# Mutating a helical minibinder against a DUF2867 protein

One leucine stands out in this site: it sits on a target helix where all three helices of the starting binder converge. The target is a DUF2867 domain-containing protein from a candidate division NC10 bacterium, possibly a single domain of it. All structures and binding outcomes here are computed, not measured.

Target sequence: MPGGGRIDPADHLRRPWRVHALAAAERLALHDVWEVATPLAPGVTLAAWLEAFRGEPRSLASRALFGVRAALGRVLRLDPGSAGFVAAYQEPDEQLFRIANRTVTAFLHVSVADRRPRLAVYVRPKGRLGRAYMQLIEPFRRWVVYPAMLAAGGRAAVRLNRDHPSPRPLP

Starting binder, 77 residues: ESSEEFERFFERELREYLREVRRARNADEIILAFIKFLLKLARYILENGDDGEDAREGIEAIQDIFDFPFSFFFLFR

Co-folded model of the target and the binder:
Amino acid sequence: MPGGGRIDPADHLRRPWRVHALAAAERLALHDVWEVATPLAPGVTLAAWLEAFRGEPRSLASRALFGVRAALGRVLRLDPGSAGFVAAYQEPDEQLFRIANRTVTAFLHVSVADRRPRLAVYVRPKGRLGRAYMQLIEPFRRWVVYPAMLAAGGRAAVRLNRDHPSPRPLP
Amino acid sequence: ESSEEFERFFERELREYLREVRRARNADEIILAFIKFLLKLARYILENGDDGEDAREGIEAIQDIFDFPFSFFFLFR
């Protein structure tokens, strides 16, 4: 079962997220929004979901990517594991992470809307190389990265919801 | 501040990669196309492996490429 899907970015833009002012200030455009299909039970917070999501087992695709990176790092003497996204803010219904390098500035916005977790990406590609880089990663993001992340996010939601069951009426 | 030669190489290989992706029937074929692109980029770096600008540009590009996908996977520790 798929763990969720891509949703219309206009829905995300209409909501009064704090990220919008920050994205405008850095001239990032909303690129895509992905939503976990399983809604969080009452009492399950975004922070709890994100922690559970980070603890999910790595997908085969993720393990393969780490393996390729390790092999290339040995051959090309790449720096080991860079920081990547850095936390910018953490609020009860939204958290923001930021990365900047020579090809792109991007936000990863993690939020909960209508009890469903969301992963939204805001991006500003830098020059021709940045635009080419975005074309390179887009099919990989759509077909490999987001399916794995949504599946893991869905499993995390299911697990947390079992720990927060709704009371049943007594007969 | 990338060299024009590196940018032409990158864009040429990107066009081939995108052609392979259009023909891909599943995620595994997309992963293979992506790995193939990375290996071509690694070959470019090794073939220009002195302290030249093209080698530095290639190394920085691979690091940028891995930073972005790992950033999306940072939740999978």
């Amino acid at each position: 079962m798929p763990g969720g899907g891509r949703i219309d970015p206009a829905d995300h833009l209409r909501r009064p997220w704090r990220v919008h002012a920050l994205a405008a200030a850095e001239r990032l455009a909303l690129h895509d929004v992905w939503e976990v299909a399983t809604p969080l039970a009452p009492g399950v917070t975004l922070a709890a979901w994100l922690e559970a999501f980070r603890g999910e087992p790595r997908s085969l695709a993720s393990r393969a990517l780490f393996g390729v990176r390790a092999a290339l790092g040995r051959v090309l003497r790449l720096d080991p594991g860079s920081a990547g996204f850095v936390a910018a803010y953490q609020e009860p219904d939204e958290q923001l992470f930021r990365i900047a390098n020579r090809t792109v500035t991007a936000f990863l916005h993690v939020s909960v809307a209508d009890r469903r977790p969301r992963l939204a990406v805001y991006v500003r590609p830098k020059g021709r190389l940045g635009r080419a880089y975005m074309q390179l990663i887009e099919p990989f993001r759509r077909w490999v990265v987001y399916p794995a992340m949504l599946a893991a996010g869905g499993r995390a939601a299911v697990r947390l919801n079992r720990d927060h069951p709704s009371p049943r009426p007594l007969p | 501040e990338s060299s024009e030669e590196f940018e032409r190489f990158f864009e040429r290989e990107l066009r081939e990669y995108l052609r392979e992706v259009r023909r891909a029937r599943n995620a595994d074929e997309i992963i293979l196309a992506f790995i193939k692109f990375l290996l071509k980029l690694a070959r470019y770096i090794l073939e220009n492996g002195d302290d030249g600008e093209d080698a530095r540009e290639g190394i920085e590009a691979i690091q940028d490429i891995f930073d972005f996908p790992f950033s999306f996977f940072f939740l999978f520790r």

That leucine is target Leu136. Every mutation below is made in the binder, and each round is compared with the best design so far.

## Round 1: p.Leu14Tyr/p.Pro69Phe/p.Arg77Ala

This triple mutant ranks worse and is dropped. Leu14 lies against target Ala132, Gln135 and Leu136, whereas tyrosine keeps only Leu136, hydrogen-bonding to its backbone. Phe69 reaches target Ile137 and Phe140, and Ala77 makes no lasting contact. Binder Phe6 leaves target Leu129, so a loosened first helix may outweigh the gains.

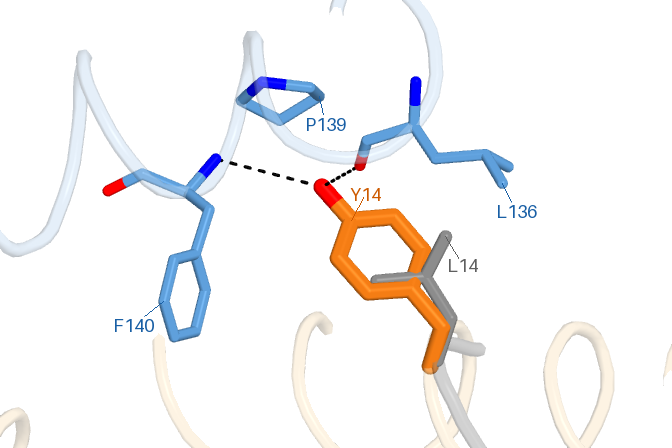
p.Leu14Tyr, with the old binder overlaid on the new pose: old side chain gray, new orange, and target Leu136, Pro139 and Phe140 blue. Only one of the repeated predictions is pictured each time, with dashes for its possible hydrogen bonds; the description keeps to bonds found in a majority of the models.

## Round 2: p.Leu18Asn

With asparagine at 18, predicted affinity falls. The leucine only grazes target Gln135 and Pro139, and the shorter, polar amide loses even that. Binder Phe68 also slips off target Val104. Light nonpolar cover at the rim appears useful, and leucine stays.

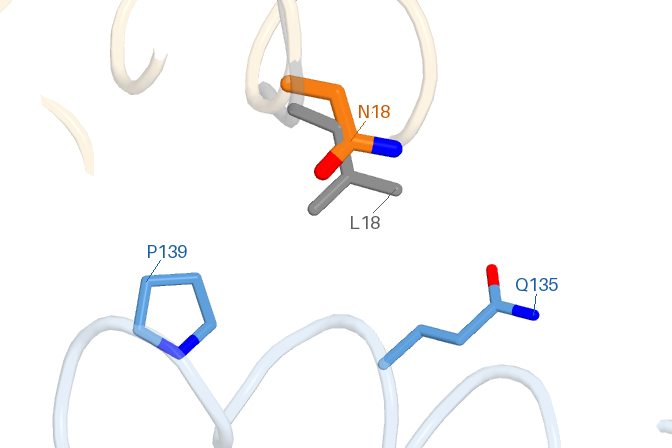
p.Leu18Asn beside target Gln135 and Pro139.

## Round 3: p.Phe10Lys/p.Phe68Glu

Exchanging both phenylalanines for charged residues sends computed binding far down. Lys10 gives up the packing against target Leu129 and Ala132. Phe68 nestles among target Val104, Ala106, Tyr133 and Ile137; glutamate instead meets target Phe85 and hydrogen-bonds to Tyr133. Burying a charge is probably costly, though either mutation could be responsible. Neither is kept.

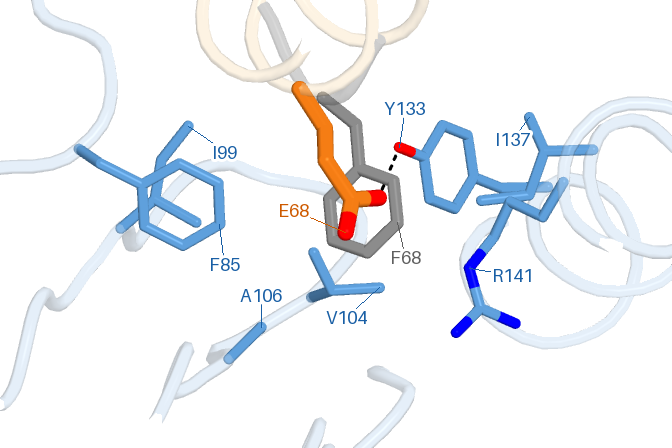
p.Phe68Glu among target Phe85, Val104, Ala106, Tyr133 and Ile137.

## Round 4: p.Phe34Trp/p.Leu75Gln

This pair is predicted to bind worse and is set aside. Trp34 retains target Phe140 but trades Leu136 for Ile137, while position 75 moves from brushing target Arg54 to resting on Gly84. Binder Phe6 again loses target Leu129, perhaps because the larger ring shifts the helices.

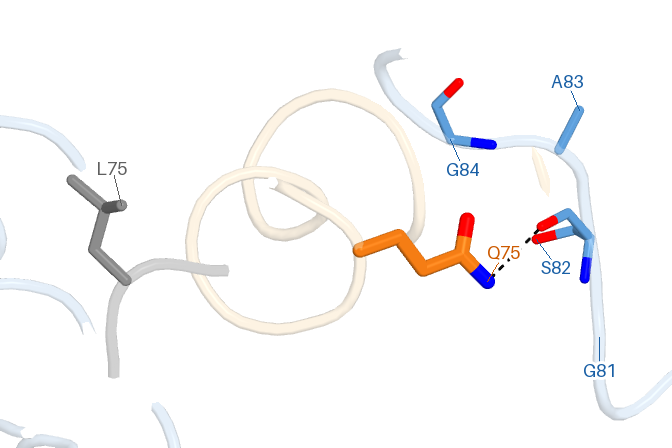
p.Leu75Gln near target Gly81 through Gly84, with the old binder overlaid on the new pose.

## Round 5: p.Ile59Trp/p.Phe72Ala/p.Phe73Tyr

Together these mutations rank about the same and are not adopted. Trp59 gains packing against target Leu78 and Asp79, Ala72 barely reaches target Phe85, and Tyr73 keeps its predecessor's partners. Binder Glu57 loses its salt bridge to target Arg102. Gains and losses may cancel.

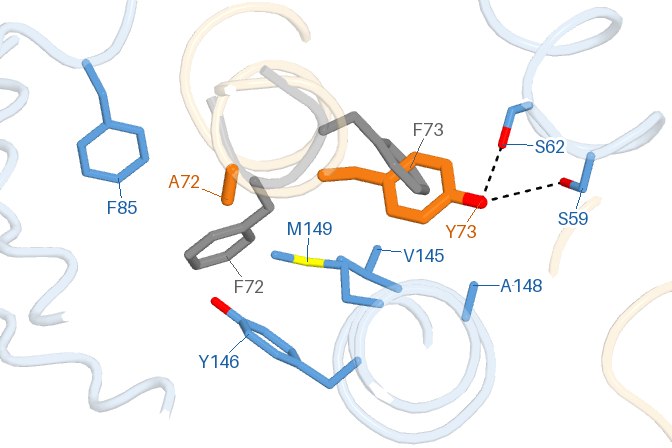
p.Phe72Ala/p.Phe73Tyr with target Ser62, Phe85, Val145, Tyr146 and Met149.

## Round 6: p.Glu7Asp/p.Ala42Tyr

The double mutant ranks far worse and is discarded. Tyr42 covers target Leu72, Val75 and Leu76, a patch alanine hardly reaches. Asp7 loses a faint contact with target Leu129, and binder Phe73 leaves target Met149. The contacts do not explain so large a drop.

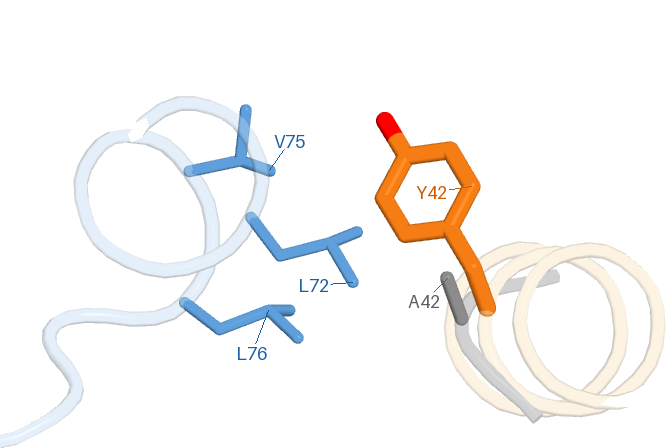
p.Ala42Tyr against target Leu72, Val75 and Leu76.

## Round 7: p.Leu14Trp/p.Asp67Tyr/p.Phe72Tyr

Predicted affinity falls steeply with these larger side chains, and none is retained. Beforehand, Leu14 rests on the helix bearing target Leu136, Phe72 meets target Phe85, and Asp67 skims target Ile99 and Asn101. The mutant cannot be placed reliably, so crowding is only a guess.

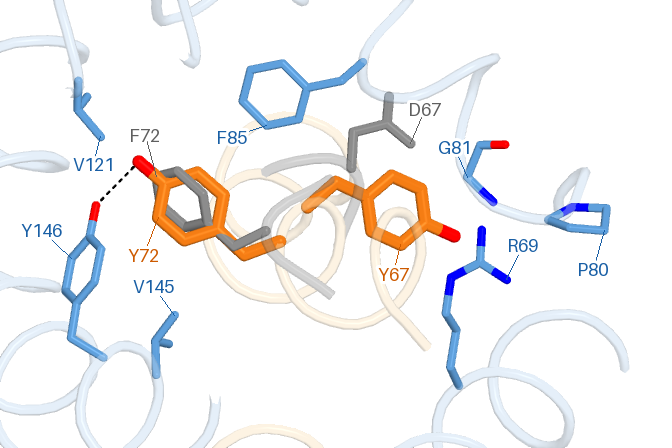
p.Asp67Tyr/p.Phe72Tyr with target Arg69, Phe85, Val121 and Tyr146.

## Round 8: p.Phe6Ser

Serine at 6 is predicted to bind far worse, so the starting design stands. Phe6 leans on target Leu129, and the mutant yields no trustworthy complex. A small hydroxyl side chain cannot replace that nonpolar surface, which may secure the interface, the binder's own fold, or both.

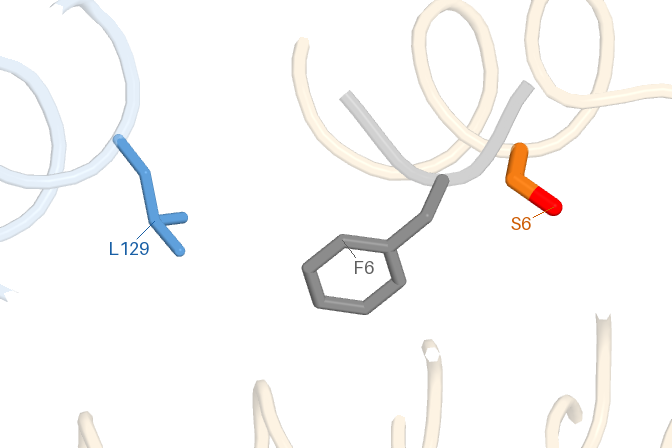
p.Phe6Ser beside target Leu129.

## Round 9: p.Ser2Tyr

Tyrosine at 2 ranks better, giving a new best design so far. Serine scarcely reaches target Arg102 and Leu129, while the ring settles against both. Aromatic rings suit arginine and leucine alike, which apparently outweighs binder Glu57 losing its bonds to Arg102.

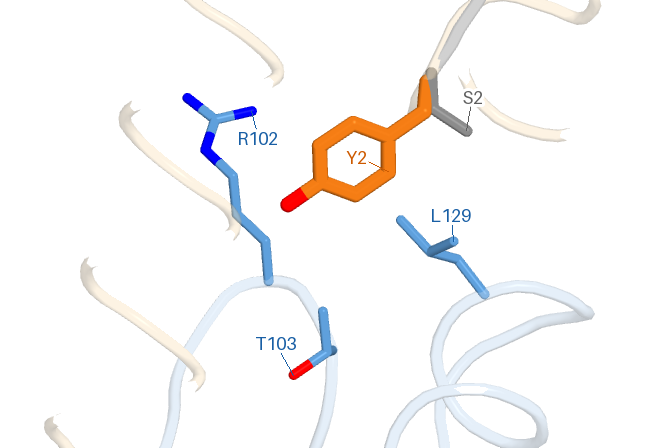
p.Ser2Tyr with target Arg102, Thr103 and Leu129.

## Round 10: p.Glu7Val/p.Ile31Thr/p.Phe70Leu

Computed binding goes up with this trio, which is carried forward. Glu7, by now salt-bridged to target Arg128, gives way to valine packing, and binder Glu4 takes up a bridge to that arginine. Position 31 shifts from target Val144 to Phe140. Leu70 keeps target Leu65 and exchanges Phe140 for Phe66. No mutation can be credited individually.

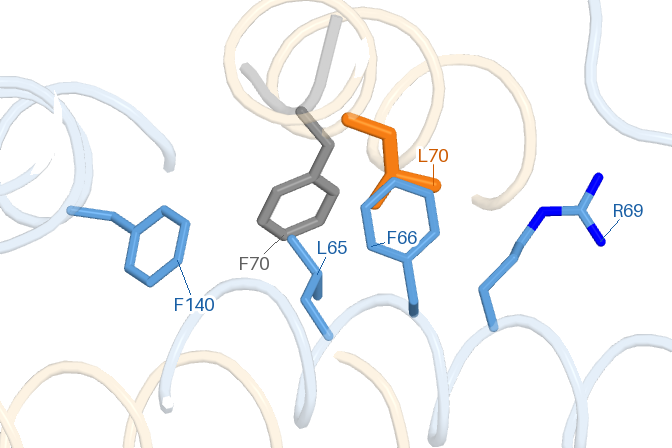
p.Phe70Leu among target Leu65, Phe66, Arg69 and Phe140.

## Round 11: p.Tyr2Arg/p.Ala42Val/p.Phe76Arg

This combination ranks worse and is dropped. Arg2 adds hydrogen bonds but brings positive charge close to target Arg102. Arg76 abandons the hydrophobic cluster of target Leu50, Phe53 and Phe97 for Arg54, ending near Arg58. Val42 remains marginal, like alanine. Repulsion and lost burial are plausible causes.

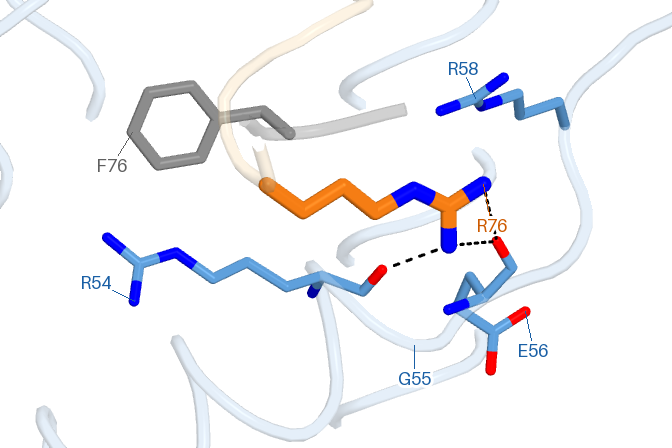
p.Phe76Arg near target Arg54, Glu56 and Arg58, with the old binder overlaid on the new pose.

## Round 12: p.Leu14Lys/p.Leu75Tyr

Predicted affinity holds roughly level for this pair, which is not taken up. Lys14 preserves leucine's packing and hydrogen-bonds to target Gln135, suggesting that its slim hydrocarbon stem can stand in. Tyr75 exchanges glancing contacts with target Phe85, Phe97 and Leu108 for packing and a backbone hydrogen bond with Arg54.

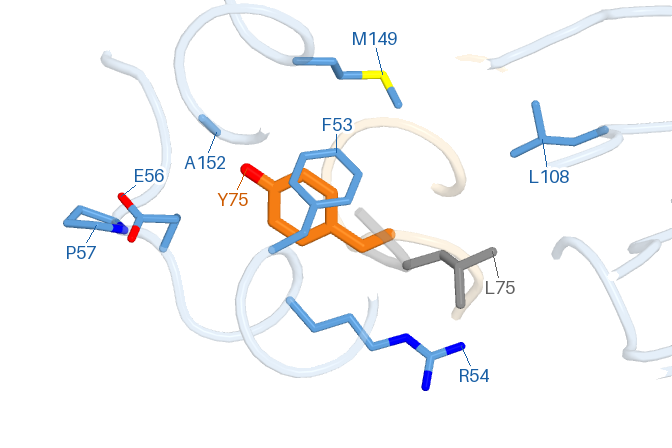
p.Leu75Tyr with target Phe53, Arg54 and Leu108.

## Round 13: p.Phe72Gln/p.Arg77Gln

With both glutamines, predicted affinity rises, and this becomes the best design so far. Phe72 has come to occupy a broad patch including target Phe85, Leu108 and Tyr146; glutamine keeps only Tyr146 but hydrogen-bonds to it. Gln77 lies against target Arg58, whereas arginine merely brushes Arg54. The new bond, reduced positive charge near these arginines, or both may help.

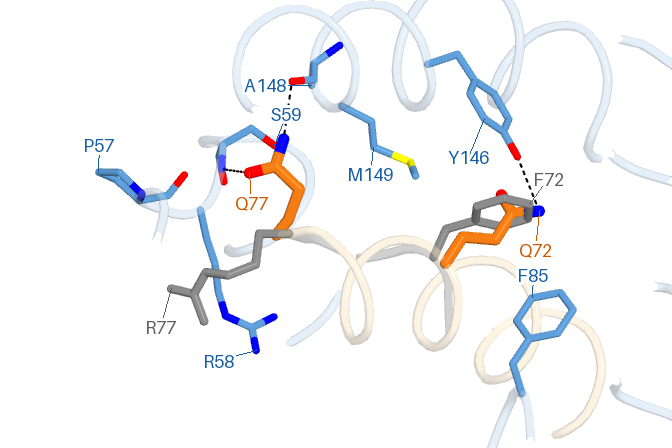
p.Phe72Gln/p.Arg77Gln with target Arg58, Phe85 and Tyr146.

## Round 14: p.Glu11Ser/p.Leu75Ile/p.Gln77Ala

Computed binding goes down with these mutations, and they are discarded. Ser11 forfeits the salt bridge to target Arg128, and Ala77 largely releases target Arg58. Ile75 finds target Phe53 and Leu108 but loses Phe97 and a backbone hydrogen bond to Arg54. Each thus loosens a hold on an arginine, which may explain the decline.

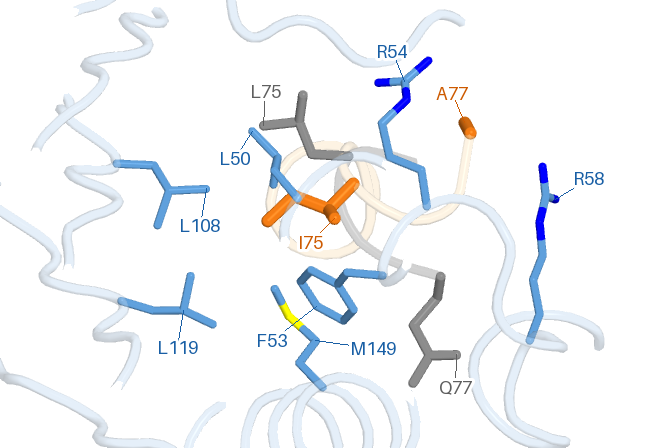
p.Leu75Ile/p.Gln77Ala with target Phe53, Arg54, Arg58 and Leu108.

## Round 15: p.Asp64Gln

Glutamine at 64 leaves the ranking essentially unchanged, and aspartate stays. Both residues touch target Asn101 and hydrogen-bond through their backbone to target Tyr133. Glutamine adds a bond to target Thr103 without evident benefit, so the charge here seems dispensable.

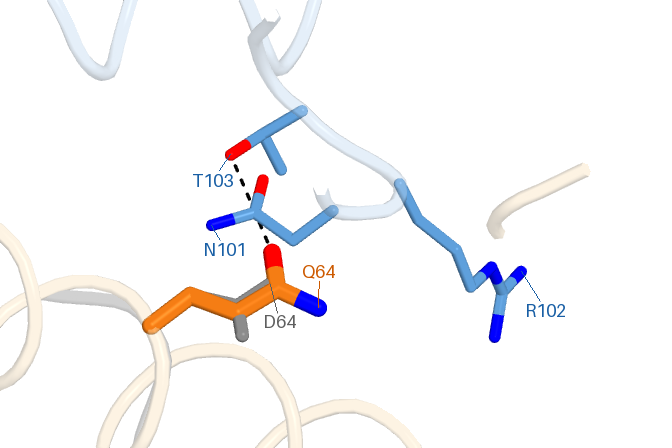
p.Asp64Gln beside target Asn101, Arg102 and Thr103.

## The resulting design

The overall best comes from round 13. It carries p.Ser2Tyr/p.Glu7Val/p.Ile31Thr/p.Phe70Leu/p.Phe72Gln/p.Arg77Gln, ranks far better than the start, and has a confidently modelled interface.

Final sequence: EYSEEFVRFFERELREYLREVRRARNADEITLAFIKFLLKLARYILENGDDGEDAREGIEAIQDIFDFPLSQFFLFQ

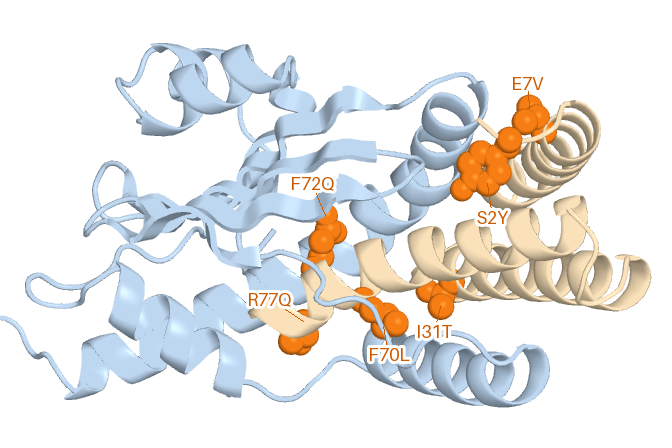
The final complex, with the target pale blue, the binder pale orange and side chains that differ from the start as orange spheres.

## What this target wants from a binder

The predictions favor nonpolar cover along the target helix bearing Leu129 and Leu136. Single mutations support aromatic rings at binder positions 2 and 6 and leucine at 18. Combined mutations suggest keeping phenylalanine at 10 and 34, and a leucine-like chain at 14.

Elsewhere, the models favor binder Phe68 and Phe76 in hydrophobic pockets, and glutamates at 4 and 11 facing target Arg128. Binder Val7, Thr31 and Leu70 are favored as a group, as are hydrogen-bonding Gln72 and neutral Gln77.

Designs rank lower with charges at 10, 68 or 76, new arginines beside the target's own, or larger rings at 14, 34 and 42, although each of these is tested only alongside other mutations. Extra contacts alone do not ensure better predicted binding.